# A nanobody against the phosphocarrier protein HPr

Target, the bacterial phosphocarrier protein HPr: MVSRIIEITNKSGLHVRPAARLSKAAEHCSSKVEIVYEGTVINAKSLLNIVSKAIAKGTEVELRCTGTNEEEDLEYMAEAFQNLE

Starting nanobody, numbered sequentially along its chain: QVQLVESGGGLVQAGGSLRLSCAASRRLFDRYAMAWFRQAPGKEREFVAKIFVKYDFATYGDSVKGRFTISRDKGKNTVYLQMDSLKPEDTAVYYCAAREKARFGNPESNFDYWGQGTQVTVSS

In silico complex, binder last:
């Protein structure tokens, strides 16, 4: 398991459209992809799980990847977070 | 040993198009990320575009977004930069860069391999 702290920088936070982009990005990963926020573990492959937390701009979350390709998947997902609108 | 060879540079009029190619060794192309950077005389090197080749996921610098497209050809171990709606300010040496492995920390500044560069000149 590898992880990285990510600050949500896009204007909308993890609203429906950014959340949909993240869940699609996570589905390309062979790793288990999780977002940890306020002690809650969110399945990043689930759009509904992401939007349900209403995570706002300026929030720090832990992006966590577990699997054979966890290091590659972590960097890819981190880049996806930084390219949200 | 990894080699990156850029091609497709040249002189083009403003509003025109140009396609750059970067041929890479098979092993590197299959592993992680490739990018294009550019450097105009007297300026710092500027990020242009990156593709995570495994995921077919591309990101772009703000100055080229909507005009440039990075893509790959799996069969040729080649990454392309399609440059449309070219402007004189796009004039620069364009470099292909590659990263073999994911790195935490400051990954954007740490490309492992660099090509020799290809000149693009856009006349007004």
């Amino acid at each position: 398991m590898v992880s990285r702290i990510i600050e949500i920088t896009n204007k909308s936070g993890l609203h429906v459209r950014p959340a949909a982009r993240l869940s699609k990005a996570a589905e390309h990963c062979s790793s288990k992809v999780e977002i940890v926020y306020e002690g809650t573990v969110i399945n990043a492959k689930s759009l509904l799980n992401i939007v349900s937390k209403a995570i706002a701009k300026g929030t720090e979350v832990e992006l966590r990847c577990t699997g054979t390709n966890e290091e590659e998947d972590l960097e890819y997902m981190a880049e996806a977070f930084q390219n949200l609108e | 040993q990894v080699q990156l060879v850029e091609s497709g540079g040249g002189l083009v009029q403003a509003g025109g198009s140009l396609r750059l190619s970067c041929a890479a060794s098979r092993r590197l192309f299959d592993r992680y990320a490739m990018a294009w950077f550019r450097q105009a005389p007297g300026k710092e090197r500027e990020f242009v575009a990156k593709i995570f080749v495994k995921y077919d996921f591309a990101t772009y610098g703000d100055s080229v977004k909507g005009r440039f497209t990075i893509s790959r050809d799996k069969g040729k171990n080649t990454v392309y930069l399609q440059m449309d709606s070219l402007k004189p300010e796009d004039t620069a040496v364009y470099y292909c860069a590659a990263r073999e492995k994911a790195r935490f920390g400051n990954p954007e500044s740490n490309f492992d391999y660099w090509g020799q560069g290809t000149q693009v000149t856009v006349s007004s």

All structures described here, and all gains and losses in binding, are computational estimates rather than measurements.

## CDR1 and its neighbours

The first mutant combined Y32R in CDR1 with F52I and F57S in CDR2. The nanobody's Tyr32 had rested against target Glu72 and Glu75, hydrogen bonding to the latter. Its Phe52 had lain on target Glu75, Tyr76 and Glu79, and its Phe57 on Tyr76, Glu79 and Ala80. Honestly, the prediction looked like a step backward. No reliable binding arrangement emerged. Removing three aromatic rings probably stripped too much cover from the target's helix, though no single change could be blamed.

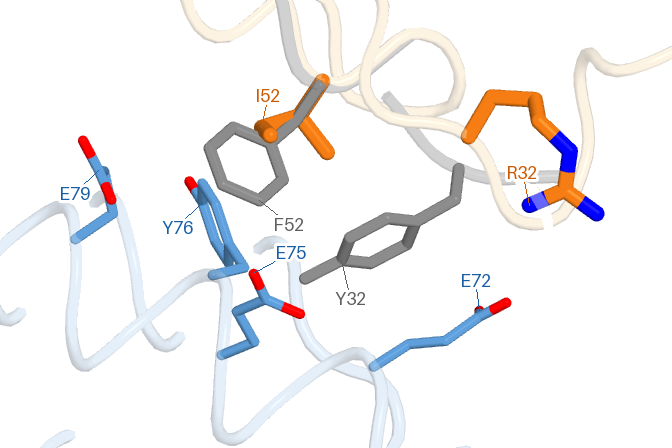
Y32R and F52I laid onto the earlier pose near target Glu72, Glu75, Tyr76 and Glu79, with old side chains gray, new ones orange and target residues blue. Only one of the repeated predictions is pictured each time, with dashes for its possible hydrogen bonds; some don't hold up in repeat predictions, and the text doesn't count them.

The change A33V enlarged a CDR1 alanine that had no lasting contact with HPr. In its presence, predicted binding appeared enhanced, and this mutant became the current lead. Val33 did not engage the target either, while the nanobody's Tyr32 drew away from target Glu72 and Glu75, and its Ala102 from Glu72. The contacts did not explain the gain; the larger side chain may have helped settle the loops.

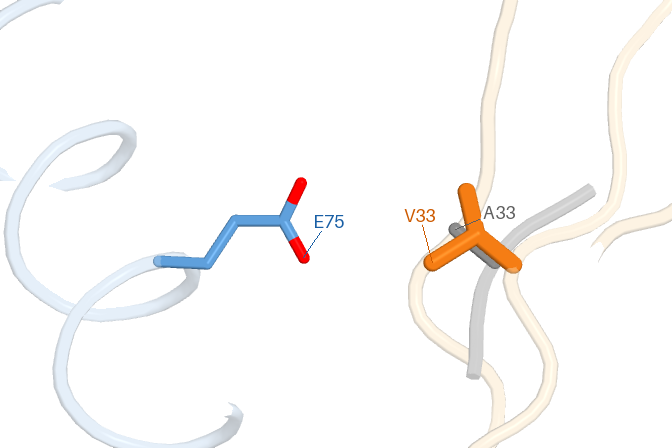
A33V, shown with target Glu75.

## The CDR2 aromatics and CDR3

Y55Q, R99Y and A102N came together. In CDR2, Tyr55 had sat against target His28 and Tyr76 and hydrogen bonded to both the side chain and backbone of Asp73. In CDR3, Arg99 had formed a salt bridge with target Glu75, and Ala102 had touched Glu71 and Glu75. Comment on the trio: it seemed to hurt predicted binding badly. The complex became uncertain, plausibly because a ring and a charge pair were lost at once.

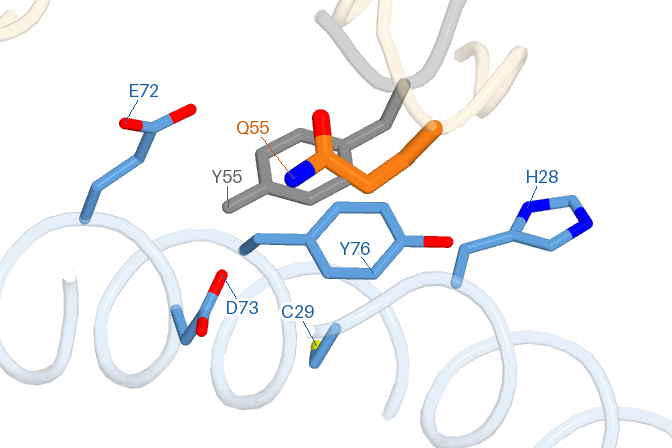
Y55Q among target His28, Glu72, Asp73 and Tyr76.

R31Y replaced a CDR1 arginine with no stable partner on HPr, and was paired with F52L, which replaced the ring over target Glu75, Tyr76 and Glu79. The modelled mutant honestly looked like a setback. Its position on the target was unresolved. Leucine may have covered the helix less well, but the pair could not separate that from any effect of Tyr31.

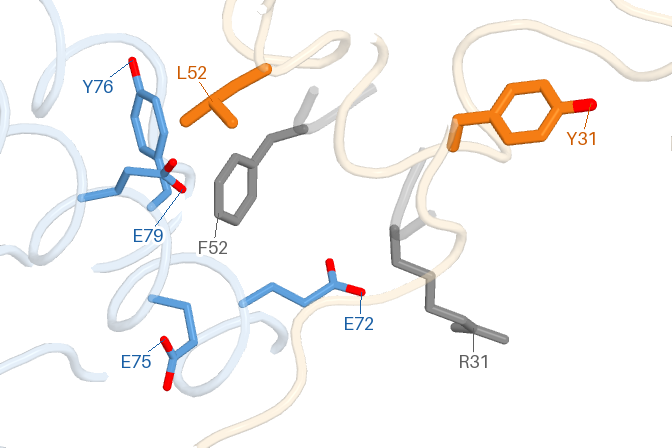
F52L and R31Y with target Glu72, Glu75, Tyr76 and Glu79.

Y55T shortened the nanobody residue bonded to target Asp73, while F104H altered a CDR3 ring that, in the current lead, contacted target Arg4, Leu74 and Glu75. With both present, computed binding appeared greatly diminished, and no convincing complex formed. Threonine retains a hydroxyl but probably holds it too near the backbone to reach Asp73, and histidine is a more polar neighbour for Leu74. Either could have contributed.

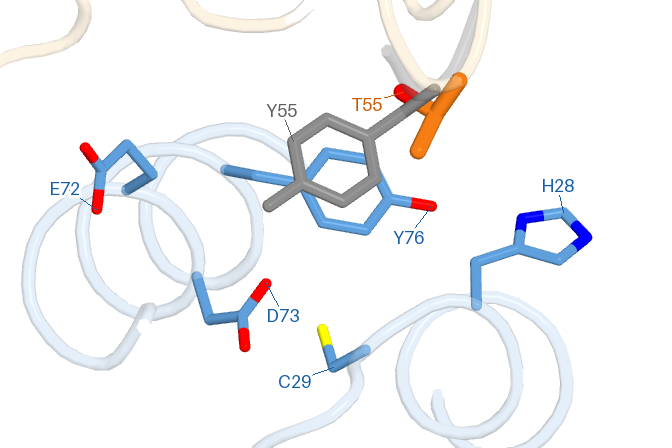
Y55T overlaid on the earlier pose, near target His28, Glu72, Asp73 and Tyr76.

F52W, on its own, enlarged the nanobody ring lying across target Glu75, Tyr76 and Glu79. The note on this one: it seemed very damaging to predicted binding. The nanobody could no longer be placed with confidence. Being aromatic was evidently not enough, and the wider indole may not have fitted between the helix and the surrounding loops.

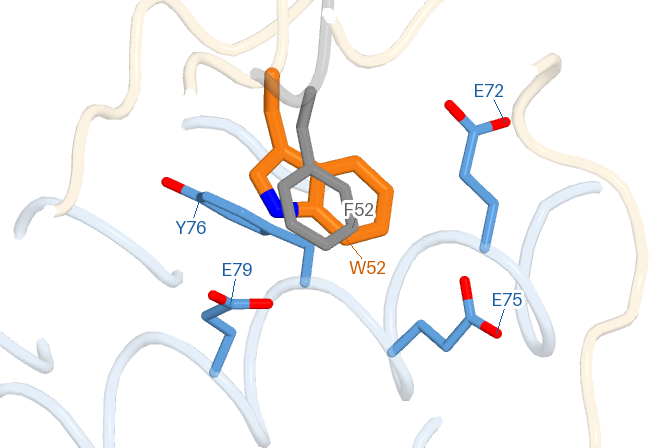
F52W beside target Glu72, Glu75, Tyr76 and Glu79.

The next mutant carried K54M, F57D and F104M. In the current lead, Lys54 of CDR2 only grazed target Asn69 and Asp73, Phe57 covered target Tyr76, Glu79 and Ala80, and Phe104 met target Arg4, Leu74 and Glu75. Honestly, this looked like a step down in the model, and the docking was unreliable. Trading a lysine away and adding an aspartate made the nanobody more negative, which probably suited this acidic surface poorly. The two lost rings may also have mattered.

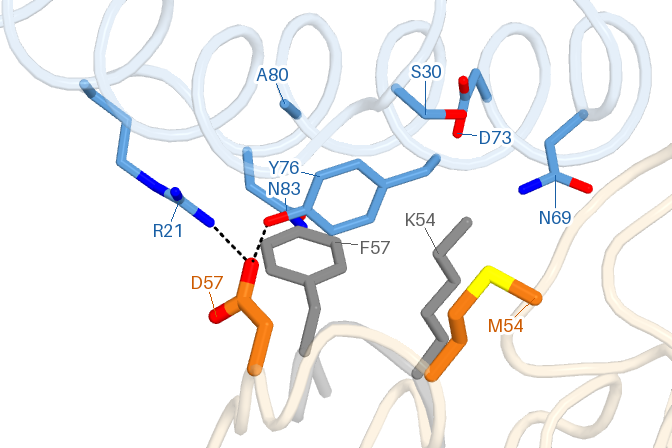
F57D and K54M with target residues including Asn69, Asp73, Tyr76 and Ala80.

Y55L removed the nanobody hydroxyl facing target Asp73, and F104W enlarged the ring beside target Arg4, Leu74 and Glu75. In their presence, predicted binding appeared sharply reduced. Neither new residue could be assigned dependable contacts. A leucine side chain cannot hydrogen bond and tryptophan may have been too bulky, but their shares of the loss were unknown.

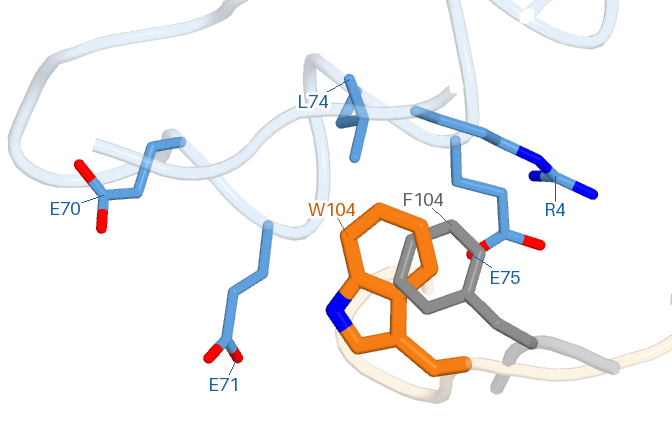
F104W near target Arg4, Glu71, Leu74 and Glu75.

F52L was then made alone, again replacing the ring on target Glu75, Tyr76 and Glu79. Comment on F52L: it seemed to hurt computed binding severely, leaving no well-defined complex. With both leucine and tryptophan faring poorly, the site appeared to need the size and flat shape of phenylalanine. Why the loss had been milder alongside R31Y was unclear.

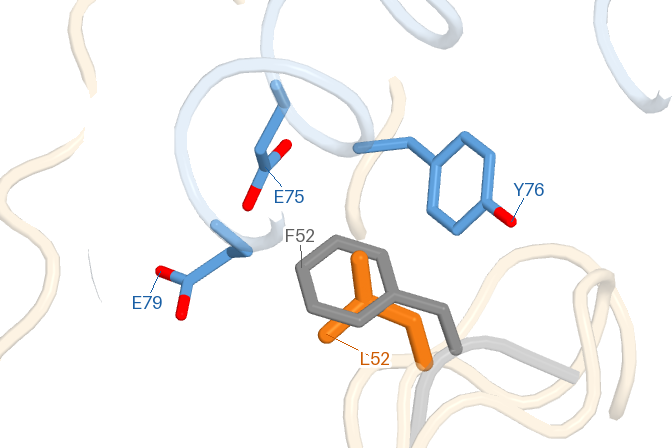
F52L against target Glu75, Tyr76 and Glu79.

## Around target Glu75 and Glu79

R99T replaced the CDR3 arginine that paired with target Glu75. Honestly, the modelled mutant looked like a step backward. A complex still formed, but Thr99 made no persistent contact with it. The nanobody's Ala102 left target Glu71, and its Phe104 shifted off Leu74 and Glu75 onto Ala78 and Gln82, while gaining a backbone hydrogen bond to Glu75. The salt bridge therefore seemed to position the loop as well as supply attraction.

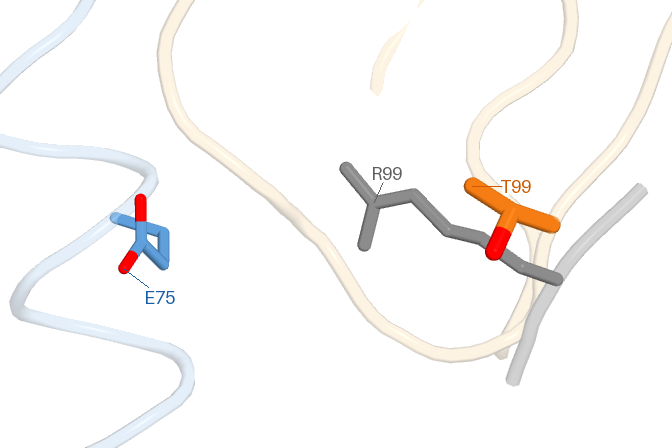
R99T and target Glu75.

R99Q and F104I altered both that arginine and the CDR3 ring beside target Arg4, Leu74 and Glu75. With these changes, expected binding appeared much diminished, and no trustworthy arrangement was found. Glutamine can hydrogen bond but offers no charge to Glu75. The drop exceeded that of R99T, so the lost ring may have added to it, although the substitution at 99 also differed.

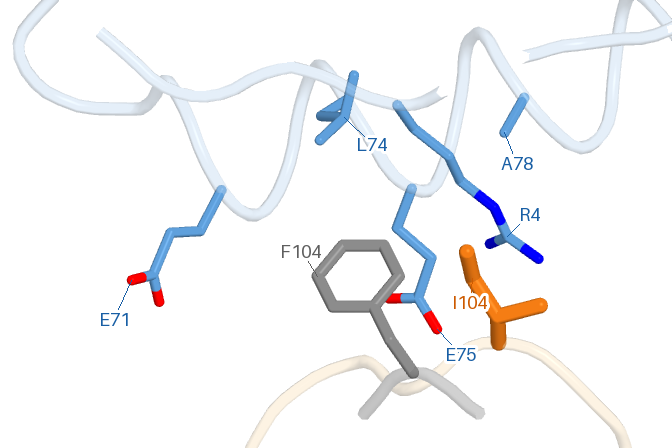
F104I superimposed on the earlier pose, with target Arg4, Leu74, Glu75 and Ala78.

F57I changed the CDR2 ring over target Tyr76, Glu79 and Ala80, and F104G removed the CDR3 side chain next to Arg4, Leu74 and Glu75. The remark here: the pair seemed highly unfavorable for predicted binding. The nanobody found no settled position. Both changes reduced the surface available for packing, and glycine may also have loosened CDR3.

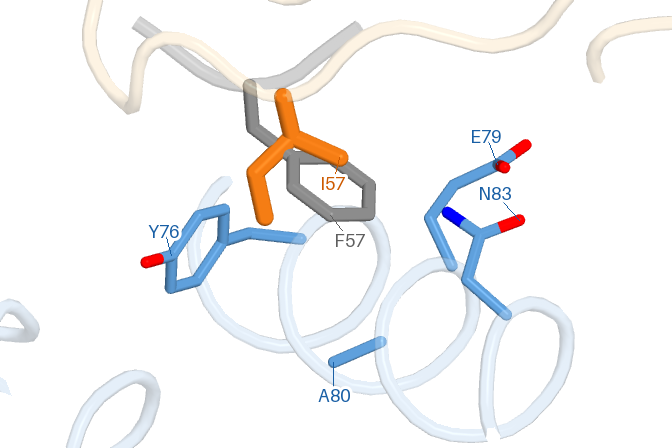
F57I near target Tyr76, Glu79, Ala80 and Asn83.

## Position 55 and target Asp73

Y55R put a positive charge in place of the nanobody tyrosine that leaned on target His28 and Tyr76 and bonded to Asp73. Honestly, it looked like a long step backward in the prediction. The binding mode was left in doubt. Although arginine could in principle pair with Asp73, charge apparently did not substitute for a rigid ring holding a hydroxyl in place.

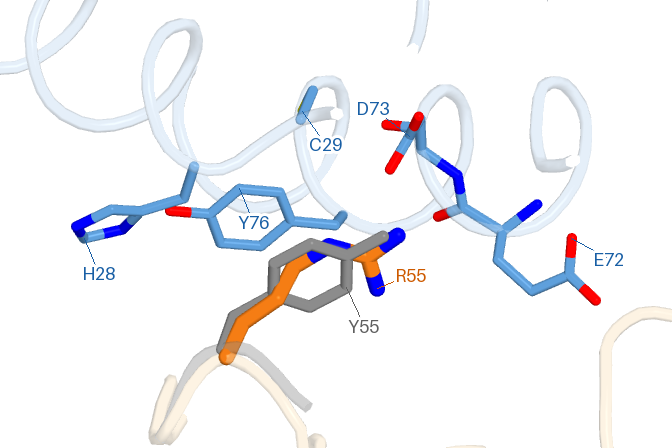
Y55R laid onto the earlier pose among target His28, Glu72, Asp73 and Tyr76.

Y55H offered the same target residues a smaller polar ring. In its presence, modelled binding appeared diminished, though less than with arginine, and the placement was again uncertain. Histidine may have kept some ring packing while falling short of Asp73. Every replacement at this position was consistent with a need for both tyrosine's ring and its reach.

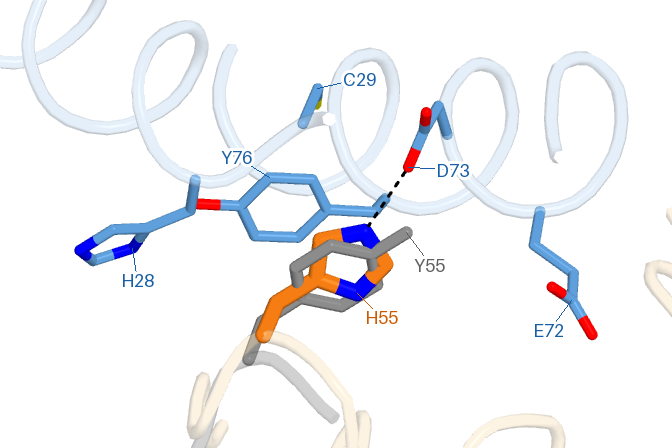
Y55H with target His28, Glu72, Asp73 and Tyr76.

## The CDR3 backbone and the CDR2 flank

A102P and P107S were both in CDR3, where Ala102 had touched target Glu71 and Glu75 and Pro107 had no regular contact with HPr. Comment on the pair: it seemed to help predicted binding, and it joined A33V in the current lead. Pro102 kept the alanine's contacts, Ser107 stayed clear of the target, and the nanobody's Phe104 eased off target Leu74. With no new contact to explain the gain, a better loop shape was plausible, but neither change could be credited alone.

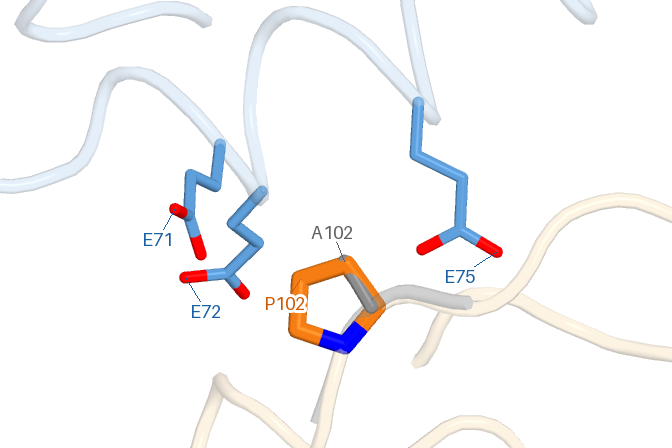
A102P beside target Glu71, Glu72 and Glu75.

K50N and F57R were in CDR2. Lys50 had formed a salt bridge with target Glu79, and Phe57 had covered Tyr76, Glu79 and Ala80. The computed result honestly looked like a major setback, with no credible docking. The pair moved a positive charge rather than removing one, which suggested that its exact location, the ring at 57, or both were important.

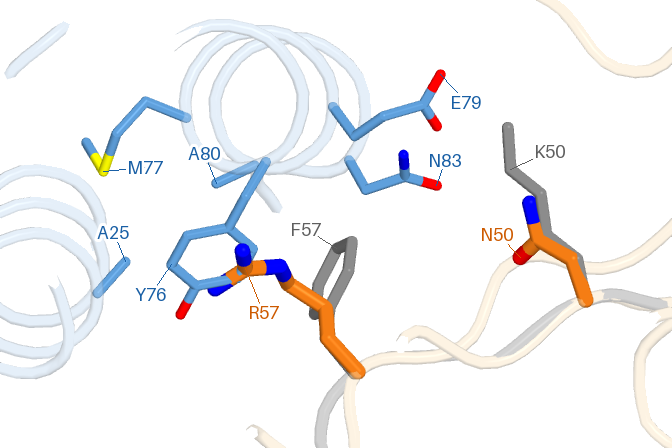
F57R and K50N overlaid on the earlier pose, near target Tyr76, Glu79, Ala80 and Asn83.

## The edges of the interface

D30S and Y32P in CDR1 were combined with K54Y in CDR2. In the current lead, neither Asp30 nor Tyr32 held on to HPr, while Lys54 formed a salt bridge with target Glu72. With all three present, predicted binding appeared enhanced, and they were carried forward. Ser30 brushed target Glu72, Tyr54 brushed His28, and Pro32 made no lasting contact. The larger differences lay nearby: the nanobody's Arg31 now met target Asn69 and formed a salt bridge with Asp73, and its Tyr55 gained a hydrogen bond to the Glu72 backbone. Removing a negative charge and reshaping CDR1 may have brought Arg31 into play, outweighing the lost lysine, though the changes were not separated.

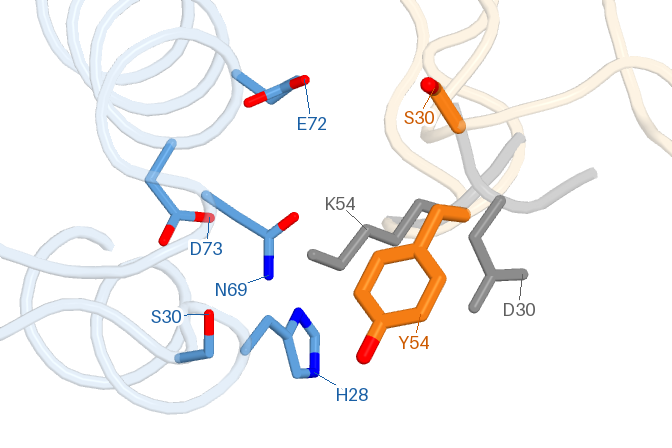
K54Y and D30S with target His28, Asn69, Glu72 and Asp73.

F104Y added a hydroxyl to the CDR3 ring beside target Arg4 and Glu75, whose contact with Leu74 had come and gone. The note on F104Y: it seemed to help modelled binding, and the mutant became the current lead. Tyr104 stayed against Arg4 and Glu75, though not Leu74, and hydrogen bonded to the Glu75 backbone. The nanobody's Arg103 also gained a backbone hydrogen bond to target Glu75, and its Thr59 reached Glu79. The hydroxyl probably added a polar anchor while preserving the ring's fit.

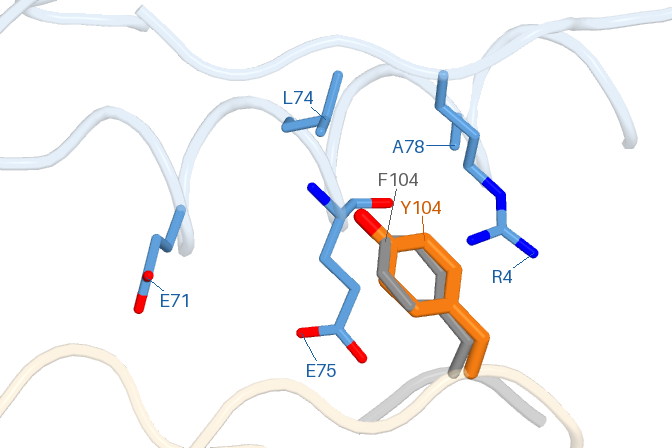
F104Y among target Arg4, Glu71, Leu74, Glu75 and Ala78.

Y104T swapped that tyrosine, with its hold on target Arg4 and Glu75, for a short hydroxyl-bearing side chain. Honestly, the prediction looked like a step backward. Thr104 hydrogen bonded to target Arg4, but the packing and the bond to Glu75 disappeared, as did the contacts just gained by the nanobody's Thr59 and Arg103. A hydroxyl seemed insufficient without the ring to position it.

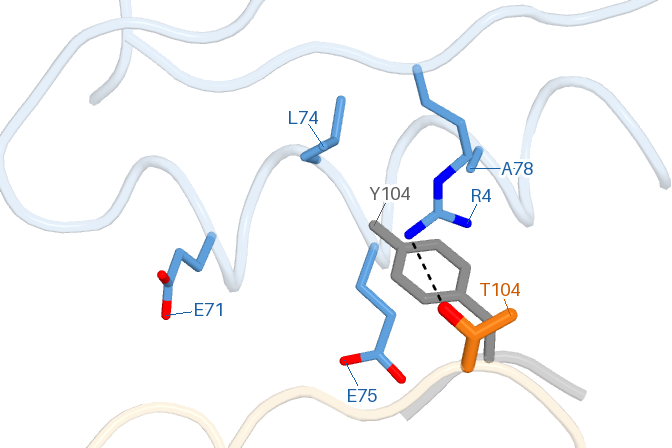
Y104T near target Arg4, Glu71, Leu74, Glu75 and Ala78.

## What HPr wants from a binder

The best design carried D30S, Y32P, A33V, K54Y, A102P, F104Y and P107S. Its interface was modelled with confidence, and it was predicted to bind far better than the starting nanobody.

Final sequence: QVQLVESGGGLVQAGGSLRLSCAASRRLFSRPVMAWFRQAPGKEREFVAKIFVYYDFATYGDSVKGRFTISRDKGKNTVYLQMDSLKPEDTAVYYCAAREKPRYGNSESNFDYWGQGTQVTVSS

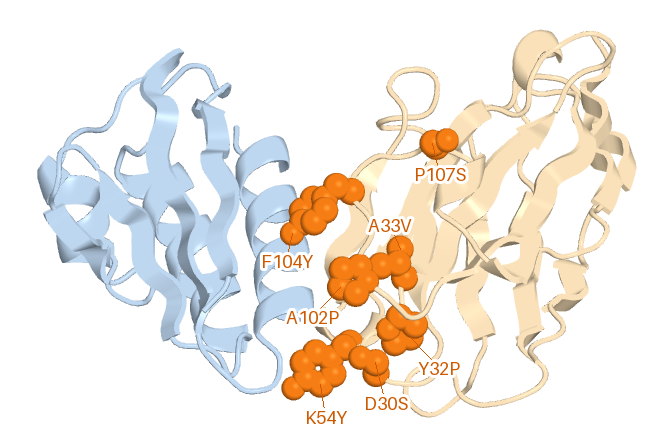
The final complex, with the target pale blue, the nanobody pale orange and the side chains that differ from the start as orange spheres.

The predictions favored aromatic rings laid along the target's acidic helix, from Glu71 to Asn83. On the nanobody, that meant phenylalanine at 52 over target Glu75, Tyr76 and Glu79, tyrosine at 55 bonding to Asp73, and tyrosine at 104 against Arg4 and Glu75. Phe57 also seemed worth keeping, though it was only ever changed in combination.

They also favored well-placed positive charges: the nanobody's Arg99 with target Glu75, Lys50 with Glu79 and Arg31 with Asp73. Only Arg99 was tested alone. The Lys54 salt bridge proved dispensable in the model, at least alongside the CDR1 changes. Valine at 33 helped without touching HPr, while Ser30, Pro32 and Pro102 belonged to favorable combinations that may have shaped the loops.

The predictions argued against shrinking or enlarging the ring at 52, replacing Tyr55 even with a positive residue, neutralizing Arg99, or giving up the ring at 104.